# A nanobody against a Bacillota S4 domain protein

The target is an RNA-binding S4 domain-containing protein from Bacillota: MTKEEQILCKHLLDLAQNAYQRDCTVFSNFLNLNEQDVFLSIVDQLPPVTYVLDGGYPLAERKQVYFSPIGAGLFAQAPLYYQAYEEQIGNLFLNVVEIQPRSAKFAEMLTHRDYLGAILNLGIVRGKLGDLILEKNSCKVICVEEISDYIVNNLERVRHTPVRCEKIPMQAFEYVPKQKEIRGSIASERLDAMIGLAFRTSRTKMTGLIAGEKVFVNGKMITSNSYTLKEGDIVSVRGFGKFSYYGKENQTKKGRYFVRLGVYE

The starting binder is a nanobody (VHH) of 119 residues: EVQLVESGGGLVQAGGSLRLSCAASGFTVSSYIMGWYRQAPGKQRVVVASINTSGDIKYANSVKGRFTISRDNAKNTVYLQMNSLKPEDTAVYYCARLVVLPDGSIISWGQGTQVTVSS

A model of the two together, with the target as the first chain:
């Protein structure tokens, strides 16, 4: 655990303690996938609170953690509480800001980095921003209500392109990342086998990618070829893409399993 | 000292109406995002409606068109008008204040008021 991760843990424990002591709901800034995994590693140290991770939509990568005081036994049911709060909590405290060039005819090609940089130059810290969803001629930014108003009132251009910004209520926002379903047969739920299946590439190349520190599972770098995936894991491979593992299906005659993957497009 | 005191709950027949009040003290309601939440027996607390500092209003889909949130700045009070009530609306209703901070956010809760809708 790095020093930065230790600082995060202390901060999240302090937020949880505040919720418990003050009998209120306390929630963090947006956490990336690795920070969420770090949080999940310390849930056994929480005071008597429930928690929910929510980023505004089902497949959000950046999520806030919400802490609320409740009765005994809460942390033992963490996966259940997560599902119960996710959509409802995020939908009414979050907005989407749609950022569009004022004139599409003369708009430069803008990247995710360009939009993020422009927002950060307003003095907004990254932790106040959820996912940035880049579209052909726009960007949609998930953020808390107060930050959304600030962006709409103050963001006038991205790089050299004049823009306009509009709030979209989270209740009206519907985004499901497009995935190509891939099914295949494997002998085990190994990371190297899944990457090979997802991207239809040689094991030699996959071994190099994992050993080369280019593979992340739920935001955490993994260097073991034999790492075992679990249902719900999200795997990112630099240079290739990202996929979700949806679990095993029927077992074949030869002790292999059919598995389902969703490769992000 | 920040306090949120709900009132106006009770027993009502399906199709009836109730008006909930949240009297706030220790802060000015127009300076914060205010909301109503509800918690049914054995379930988690969920948001019903909110009103931001600019007066923009949001509703949960299950209550849209039936419930109206409003505030009276002179009385420092937030209201929830509930019309066309259904048995599914039976819950404890909580007034809430959201405070956005640099390192996180806080939702402060009132004590709650029971609403029971009979068929």
């Amino acid at each position: 655990m790095t020093k930065e991760e230790q600082i995060l843990c202390k901060h999240l424990l302090d937020l949880a303690q505040n919720a418990y002591q003050r009998d209120c709901t306390v929630f963090s800034n947006f956490l990336n996938l690795n920070e969420q995994d770090v949080f999940l590693s310390i849930v056994d140290q929480l005071p008597p609170v429930t928690y929910v991770l929510d980023g505004g939509y089902p497949l959000a990568e950046r999520k806030q953690v919400y802490f609320s005081p409740i009765g005994a036994g809460l942390f033992a049911q963490a996966p259940l509480y997560y599902q119960a709060y996710e959509e409802q909590i995020g939908n009414l405290f979050l907005n989407v800001v749609e950022i569009q060039p004022r004139s599409a005819k003369f708009a430069e090609m803008l990247t995710h980095r360009d939009y993020l940089g422009a927002i950060l130059n307003l003095g907004i810290v990254r932790g106040k921003l959820g996912d940035l969803i880049l579209e052909k001629n726009s960007c949609k930014v998930i953020c808390v209500e107060e930050i959304s108003d600030y962006i709409v009132n103050n963001l006038e251009r991205v790089r050299h392109t004049p823009v306009r910004c509009e709030k979209i209520p989270m209740q009206a926002f519907e985004y499901v990342p497009k995935q190509k379903e891939i099914r295949g047969s494997i002998a085990s739920e190994r990371l190297d086998a899944m990457i090979g299946l997802a991207f239809r590439t040689s094991r030699t190349k996959m071994t190099g990618l994992i050993a080369g520190e280019k593979v992340f599972v739920n935001g955490k770098m993994i260097t073991s070829n034999s790492y075992t995936l679990k249902e719900g894991d999200i795997v990112s491979v630099r240079g290739f893409g990202k996929f979700s593992y949806y679990g095993k299906e029927n077992q074949t005659k030869k002790g292999r399993y059919f598995v389902r993957l969703g490769v992000y497009e | 000292e920040v306090q949120l005191v709900e009132s106006g709950g009770g027993l009502v027949q399906a199709g009836g109406s109730l008006r909930l009040s949240c009297a706030a003290s220790g802060f000015t309601v127009s300076s914060y995002i205010m909301g109503w939440y509800r918690q049914a027996p054995g379930k988690q607390r969920v948001v019903v409606a909110s009103i931001n500092t600019s007066g923009d209003i949001k509703y949960a889909n299950s209550v849209k068109g039936r419930f109206t949130i409003s505030r009276d700045n002179a009385k420092n009070t937030v209201y929830l008008q509930m019309n066309s009530l259904k048995p599914e609306d039976t819950a404890v209703y909580y007034c809430a204040r959201l405070v956005v901070l640099p390192d996180g956010s806080i939702i402060s809760w009132g004590q709650g008021t029971q609403v029971t809708v009979s068929s």

All structures and binding outcomes described here are computed rather than measured. Residues are numbered sequentially along each chain, not by an antibody scheme.

In the starting model, the binder's CDR3 loop pairs backbone to backbone with the target strand running from Thr25 to Phe27, and also reaches target His11, Asn29 and Lys128. Framework residues Tyr37 and Val47 meet a hydrophobic helical patch formed by target Leu92 and Phe93. CDR2 faces a polar region around target Glu145.

Each variant is compared with the parent sequence, meaning the best design up to that point.

## 1. N52R

Binder Asn52, in CDR2, rests against target Glu145 and hydrogen-bonds to it. Computationally, the binder carrying N52R binds far less favorably than the parent sequence, and Asn52 stays.

The variant has no reliably modelled binding position. Arginine complements glutamate in charge, but it may be too long for a place where a short amide already reaches its partner.

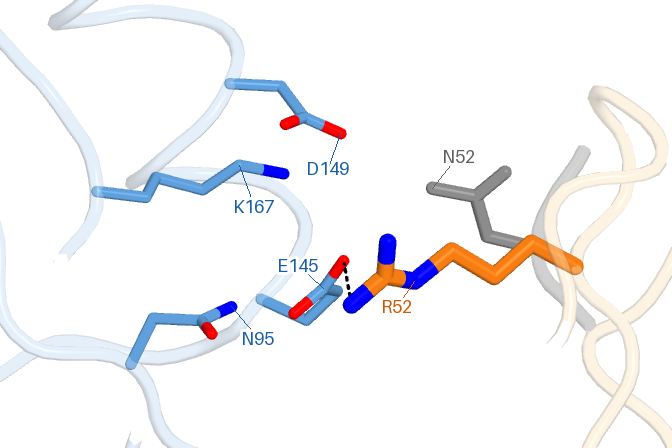
N52R is shown with the old side chain in gray, the new one in orange, and target Asn95, Glu145, Asp149 and Lys167 in blue. Each close-up shows one of several predicted models, with close polar atoms joined by dashes; the discussion ignores those that don't recur across predictions.

## 2. V100I

Binder Val100, in CDR3, only grazes target Lys128 and Glu146. V100I is predicted to render the binder more potent at binding the target, and it enters the parent sequence.

Isoleucine adds one carbon and keeps the β-branch. It touches the same residues just as lightly, so the contacts do not explain the gain.

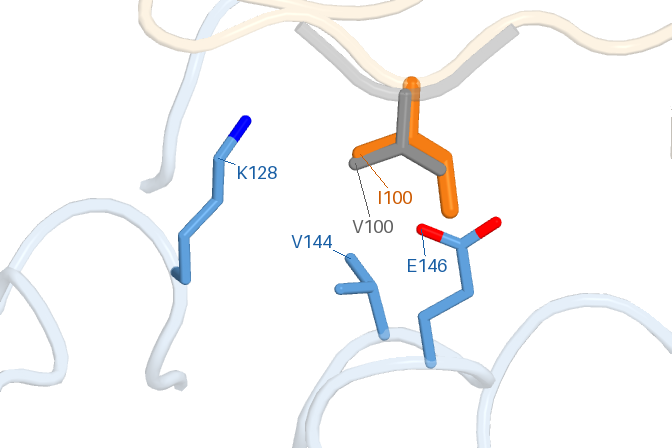
V100I is shown with target Lys128, Val144 and Glu146.

## 3. S105D and I107T

In CDR3, binder Ser105 and Ile107 pair with the backbones of target Phe27 and Thr25, respectively. Both lie against Phe27, and the isoleucine also against Thr25. All told, the S105D/I107T variant is predicted to bind much more weakly, and neither substitution is kept.

No dependable complex emerges. Placing a charge and a hydroxyl beside an aromatic ring plausibly makes this surface costlier to bury, although this variant cannot separate the two effects.

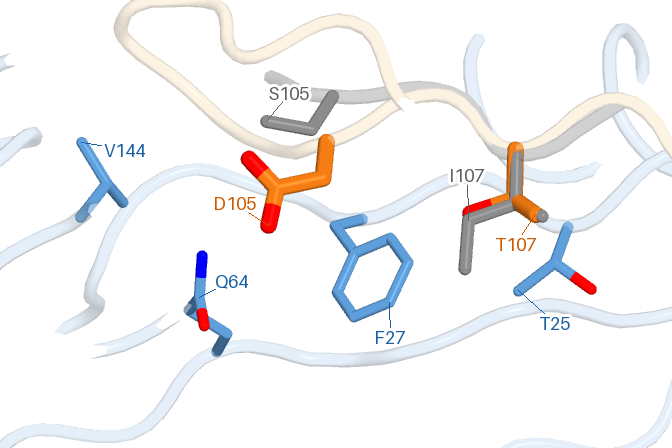
S105D and I107T are overlaid on the parent's pose with target Thr25, Phe27, Gln64 and Val144.

## 4. P102E and S105N

The backbone of binder Pro102 hydrogen-bonds to target Asn29, while binder Ser105 lies along target Phe27. Predicted affinity after P102E and S105N stands above that of the parent sequence, and both are carried forward.

Glu102 keeps the backbone bond and adds another to target Lys128. Asn105 preserves the strand pairing and gains a hydrogen bond to the backbone of target Phe27. Elsewhere, binder Tyr37 gains contact with target Leu92 as binder Lys58 loses it. Either new hydrogen bond could contribute, so neither substitution takes sole credit.

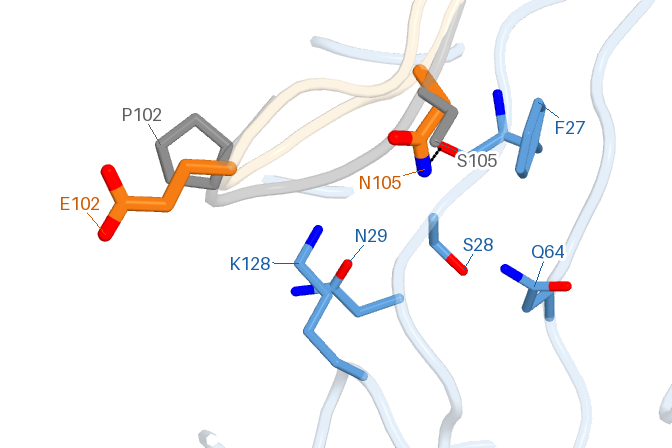
P102E and S105N are shown with target Phe27, Ser28, Asn29, Gln64 and Lys128.

## 5. S50L and K58W

In CDR2, binder Ser50 sits against target Leu92. Binder Lys58 forms a salt bridge with target Glu145, hydrogen-bonds to target Asn95 and the backbones of Leu92 and Leu94, and touches target Gln171. In silico, S50L with K58W should sharply lower affinity, and the pair is dropped.

The model cannot place this variant with confidence. Tryptophan cannot reproduce lysine's charged network, and leucine may crowd the target helix. Either could be responsible.

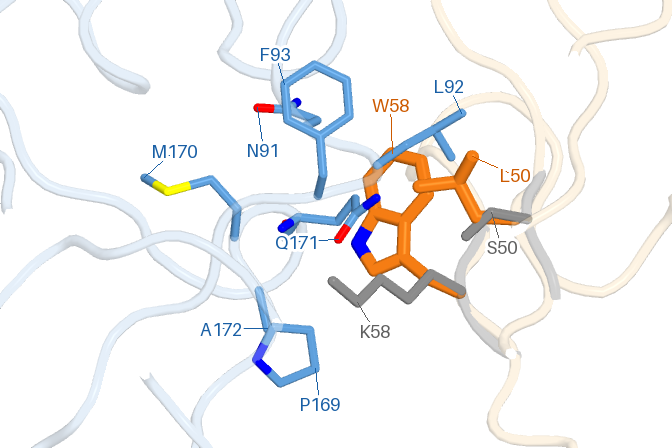
S50L and K58W are overlaid on the parent's pose, with target residues including Leu92, Phe93 and Gln171.

## 6. I107T

Binder Ile107 pairs with the backbone of target Thr25 and nestles among target Thr25, Phe27 and Phe93. By prediction, I107T alone may render the binder far less potent than the parent sequence, which keeps Ile107.

The binding geometry again becomes uncertain. Threonine retains the β-branch but is smaller and more polar, suggesting that hydrophobic bulk matters here. This substitution could suffice to explain variant 3, leaving the effect of Asp105 unknown.

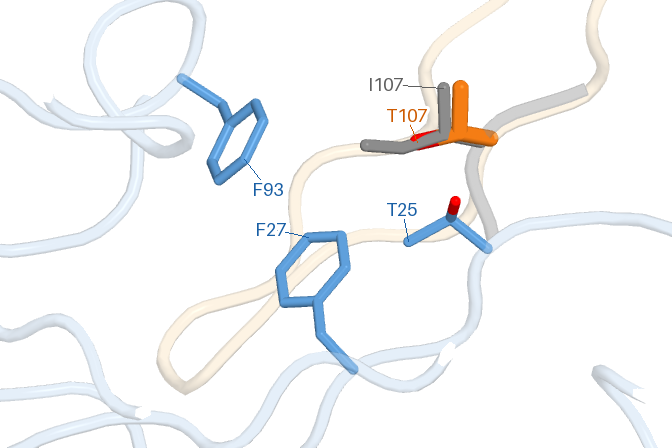
I107T is overlaid on the parent's pose with target Thr25, Phe27 and Phe93.

## 7. L98M

Binder Leu98, in CDR3, contacts the rings of target Phe27 and Phe93. Computationally, the binder carrying L98M binds less favorably than the parent sequence, so leucine remains.

Met98 touches target Leu92 and Phe93 but leaves Phe27, and binder Asn105 loses its extra hydrogen bond there. New framework contacts with target Glu87 and Ile89 apparently do not compensate. Branched leucine may fit between the rings better than flexible methionine.

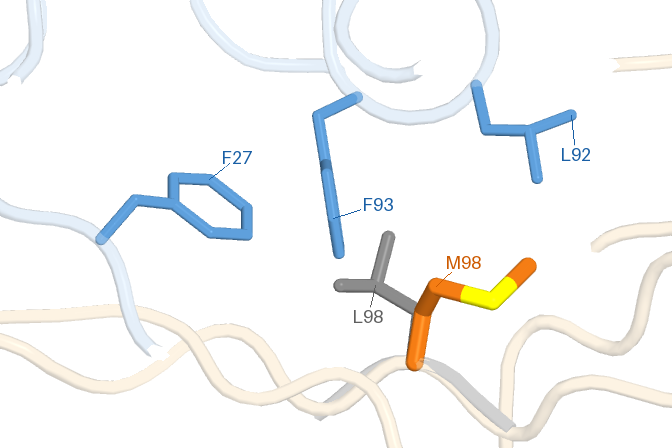
L98M is shown with target Phe27, Leu92 and Phe93.

## 8. E102Q

Binder Glu102 hydrogen-bonds through its backbone to target Asn29 and Lys128. E102Q is predicted to render the binder less potent, and it is not adopted.

Gln102 keeps both bonds, although binder Asn61 loses one to the backbone of target Gln171. Since glutamine has nearly the same shape without the charge, longer-range attraction to target Lys128 may favor glutamate. No salt bridge between them is modelled, however.

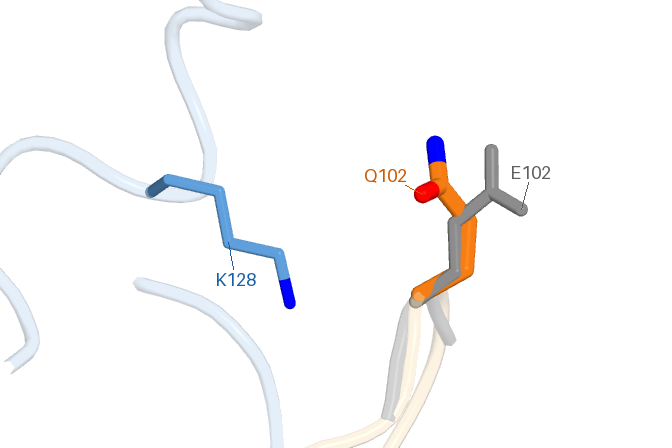
E102Q is shown with target Lys128.

## 9. L101V and S108A

In CDR3, the backbone of binder Leu101 bonds to target Lys128, whereas binder Ser108 has no lasting contact with the target. All told, the L101V/S108A variant is expected to bind more weakly, and the parent sequence stands.

Val101 retains the bond, and Ala108 finds no steady partner. Binder Tyr37 gains contact with target Ile89, while binder Asn61 loses its bond to target Gln171. These contacts do not clearly explain the decline or assign it to either substitution.

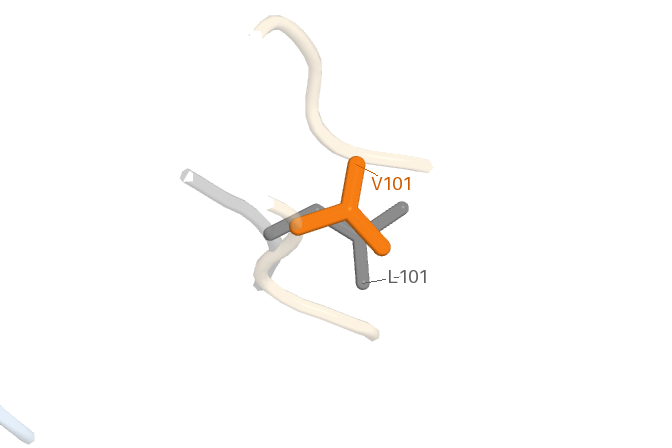
L101V is shown, with no target residue near enough to be drawn.

## 10. D103L

Binder Asp103, in CDR3, leans on target His11 and bonds to it through the backbone. Computed affinity after D103L stands far below that of the parent sequence, and Asp103 is retained.

Leu103 keeps the backbone bond but no longer rests on the histidine. Amid other shifts, binder Asn61 and Asn105 each lose a hydrogen bond. A short, acidic side chain probably suits the histidine, or the shape of the loop, better than a hydrophobic one.

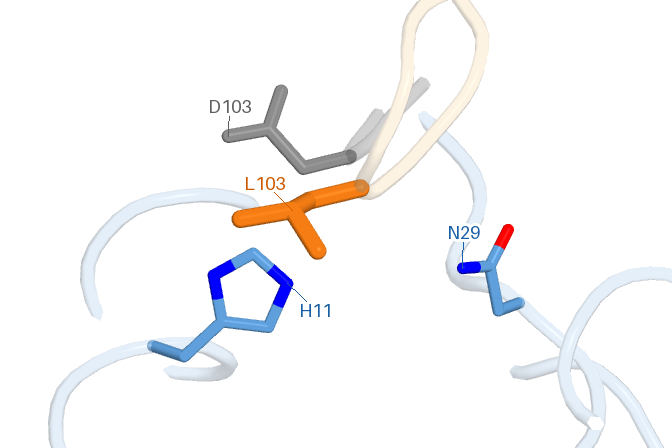
D103L is shown with target His11 and Asn29.

## 11. S50V

Binder Ser50 abuts target Leu92 in the helical patch. In silico, S50V should lower affinity, so serine stays.

Val50 reaches both target Leu92 and Phe93, and contacts appear elsewhere with target Ile89 and Gln171. These additions do not account for the loss. The position may favor serine's small size or its hydroxyl, even beside a hydrophobic surface.

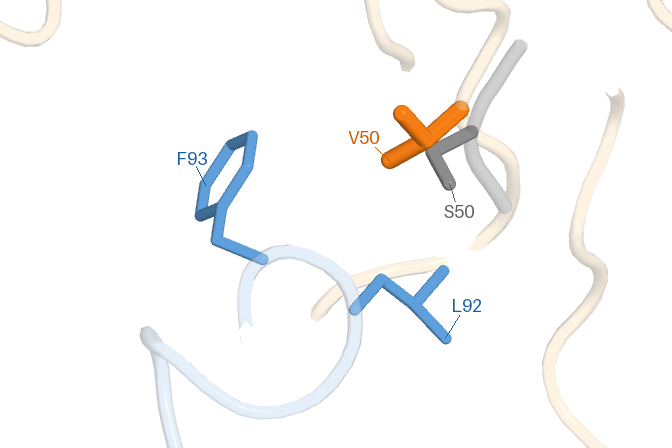
S50V is shown with target Leu92 and Phe93.

## 12. S50W

The same binder serine, next to target Leu92, now becomes tryptophan. The calculation suggests that S50W may render the binder much less potent than the parent sequence, which is left unchanged.

No well-defined complex is found. Together with the valine result and, less directly, the leucine in variant 5, this suggests that there is little room at position 50.

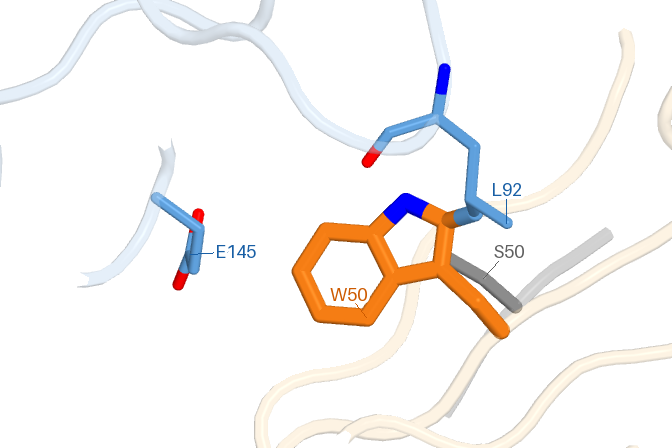
S50W is overlaid on the parent's pose with target Leu92 and Glu145.

## 13. N105S and I106V

Binder Asn105 lies against target Phe27, with both strand pairing and a side-chain bond to its backbone. Binder Ile106 touches target Cys24. Computationally, the binder carrying N105S and I106V binds more favorably than the parent sequence and replaces it.

The restored Ser105 gives up the side-chain bond but contacts target Phe27 and Phe93, while Val106 still meets target Cys24. The framework gains contacts with target Phe75, Glu87 and Ile89, and some others lapse, including that of binder Leu98 with target Phe27. The smaller side chains may let the nanobody settle differently, though this variant isolates neither.

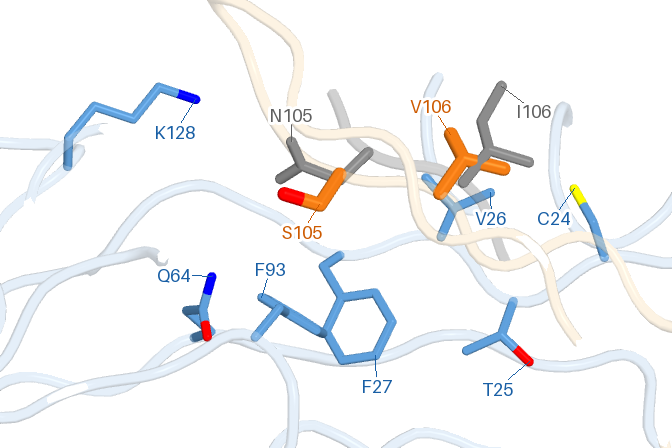
N105S and I106V are shown with target residues including Cys24, Val26, Phe27 and Phe93.

## 14. S105V

Binder Ser105 now pairs with the backbone of target Phe27 and touches both that residue and target Phe93. S105V is predicted to render the binder more potent, and it joins the parent sequence.

Val105 keeps these contacts, while binder Gln39 and Arg45 reach target Gly73 and Ala72, respectively. Binder Asp103 loses its backbone bond to target His11, and binder Asp56 is no longer near the like charge of target Asp149. Valine favors strand conformations and offers the rings a nonpolar surface, which plausibly explains the gain.

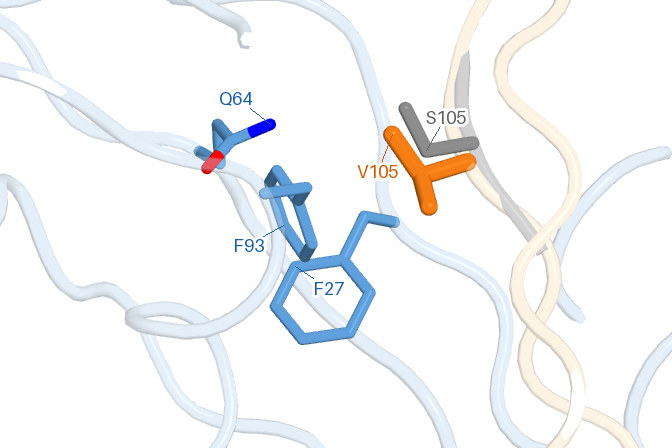
S105V is shown with target Phe27, Gln64 and Phe93.

## 15. V99T

Binder Val99 lies in CDR3 and makes no persistent contact with the target. All told, the V99T variant is predicted to bind far more weakly, and it is set aside.

Its placement on the target is unreliable, and no direct contact of Val99 explains why. The valine may support the loop from within, where exchanging a methyl for a hydroxyl would be disruptive.

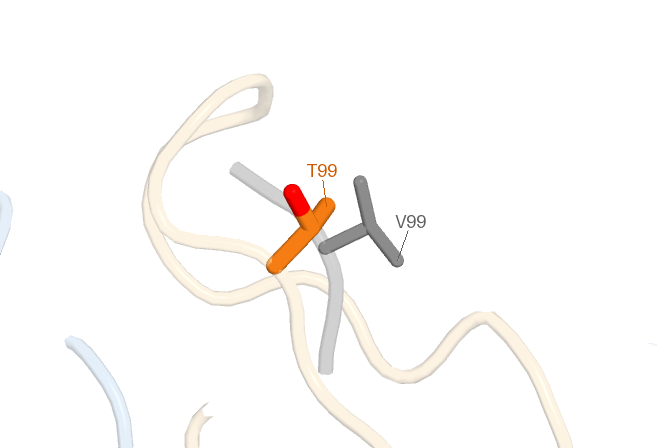
V99T is overlaid on the parent's pose, with no target residue near enough to be drawn.

## 16. V106I

Binder Val106 rests against target Cys24 and Val26. Modelled affinity after V106I stands far below that of the parent sequence, so valine is kept.

Ile106 touches the same residues, and binder Gln44 loses a hydrogen bond to target Gln88. This scarcely explains so large a drop, although the extra carbon may shift how the binder sits. The result does isolate a preference for valine at 106, at least alongside Val105.

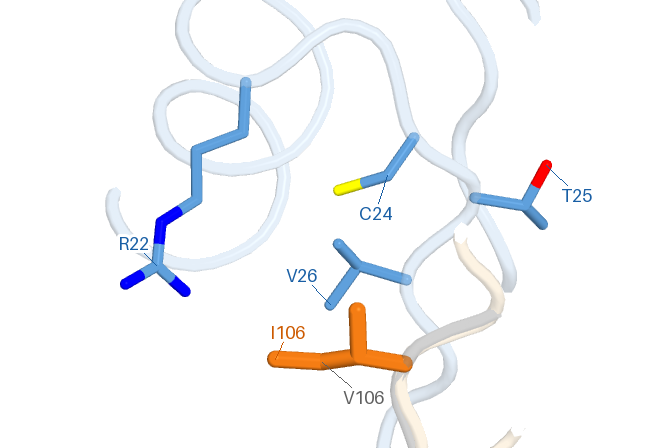
V106I is shown with target Arg22, Cys24, Thr25 and Val26.

## The resulting design

The best design overall carries V100I, P102E, S105V and I106V: EVQLVESGGGLVQAGGSLRLSCAASGFTVSSYIMGWYRQAPGKQRVVVASINTSGDIKYANSVKGRFTISRDNAKNTVYLQMNSLKPEDTAVYYCARLVILEDGVVISWGQGTQVTVSS

It is predicted to bind far better than the starting nanobody, with a confidently modelled interface. All four substitutions lie in CDR3, yet the framework also gains contacts, notably with the target loops Ala72 to Leu74 and Glu86 to Gln88.

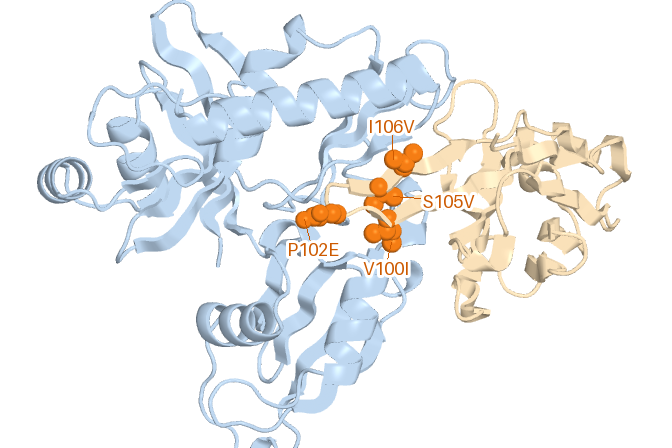
The whole final complex is shown with the target in pale blue, the binder in pale orange, and side chains that differ from the start as orange spheres.

## What this target wants from a binder

The predictions favor a CDR3 strand that pairs with target Thr25 and Phe27 and carries hydrophobic side chains of closely matched size: Val105, Val106 and Ile107, with Leu98 against target Phe93. Earlier in the loop, they favor acidic Glu102 and Asp103 near target Lys128 and His11. Binder Val99 and Ile100 are also preferred, despite little or no direct contact.

In CDR2, they favor a small Ser50 beside target Leu92 and the short amide of Asn52 at target Glu145. Binder Lys58 supplies a salt bridge and hydrogen bonds that appear worth preserving, although it is never substituted alone.

The changes to avoid, by these predictions, are added bulk at binder positions 50, 52 and 106, polar threonine at 99 or 107, and loss of the acids at 102 and 103. Fit appears to matter more than additional contacts.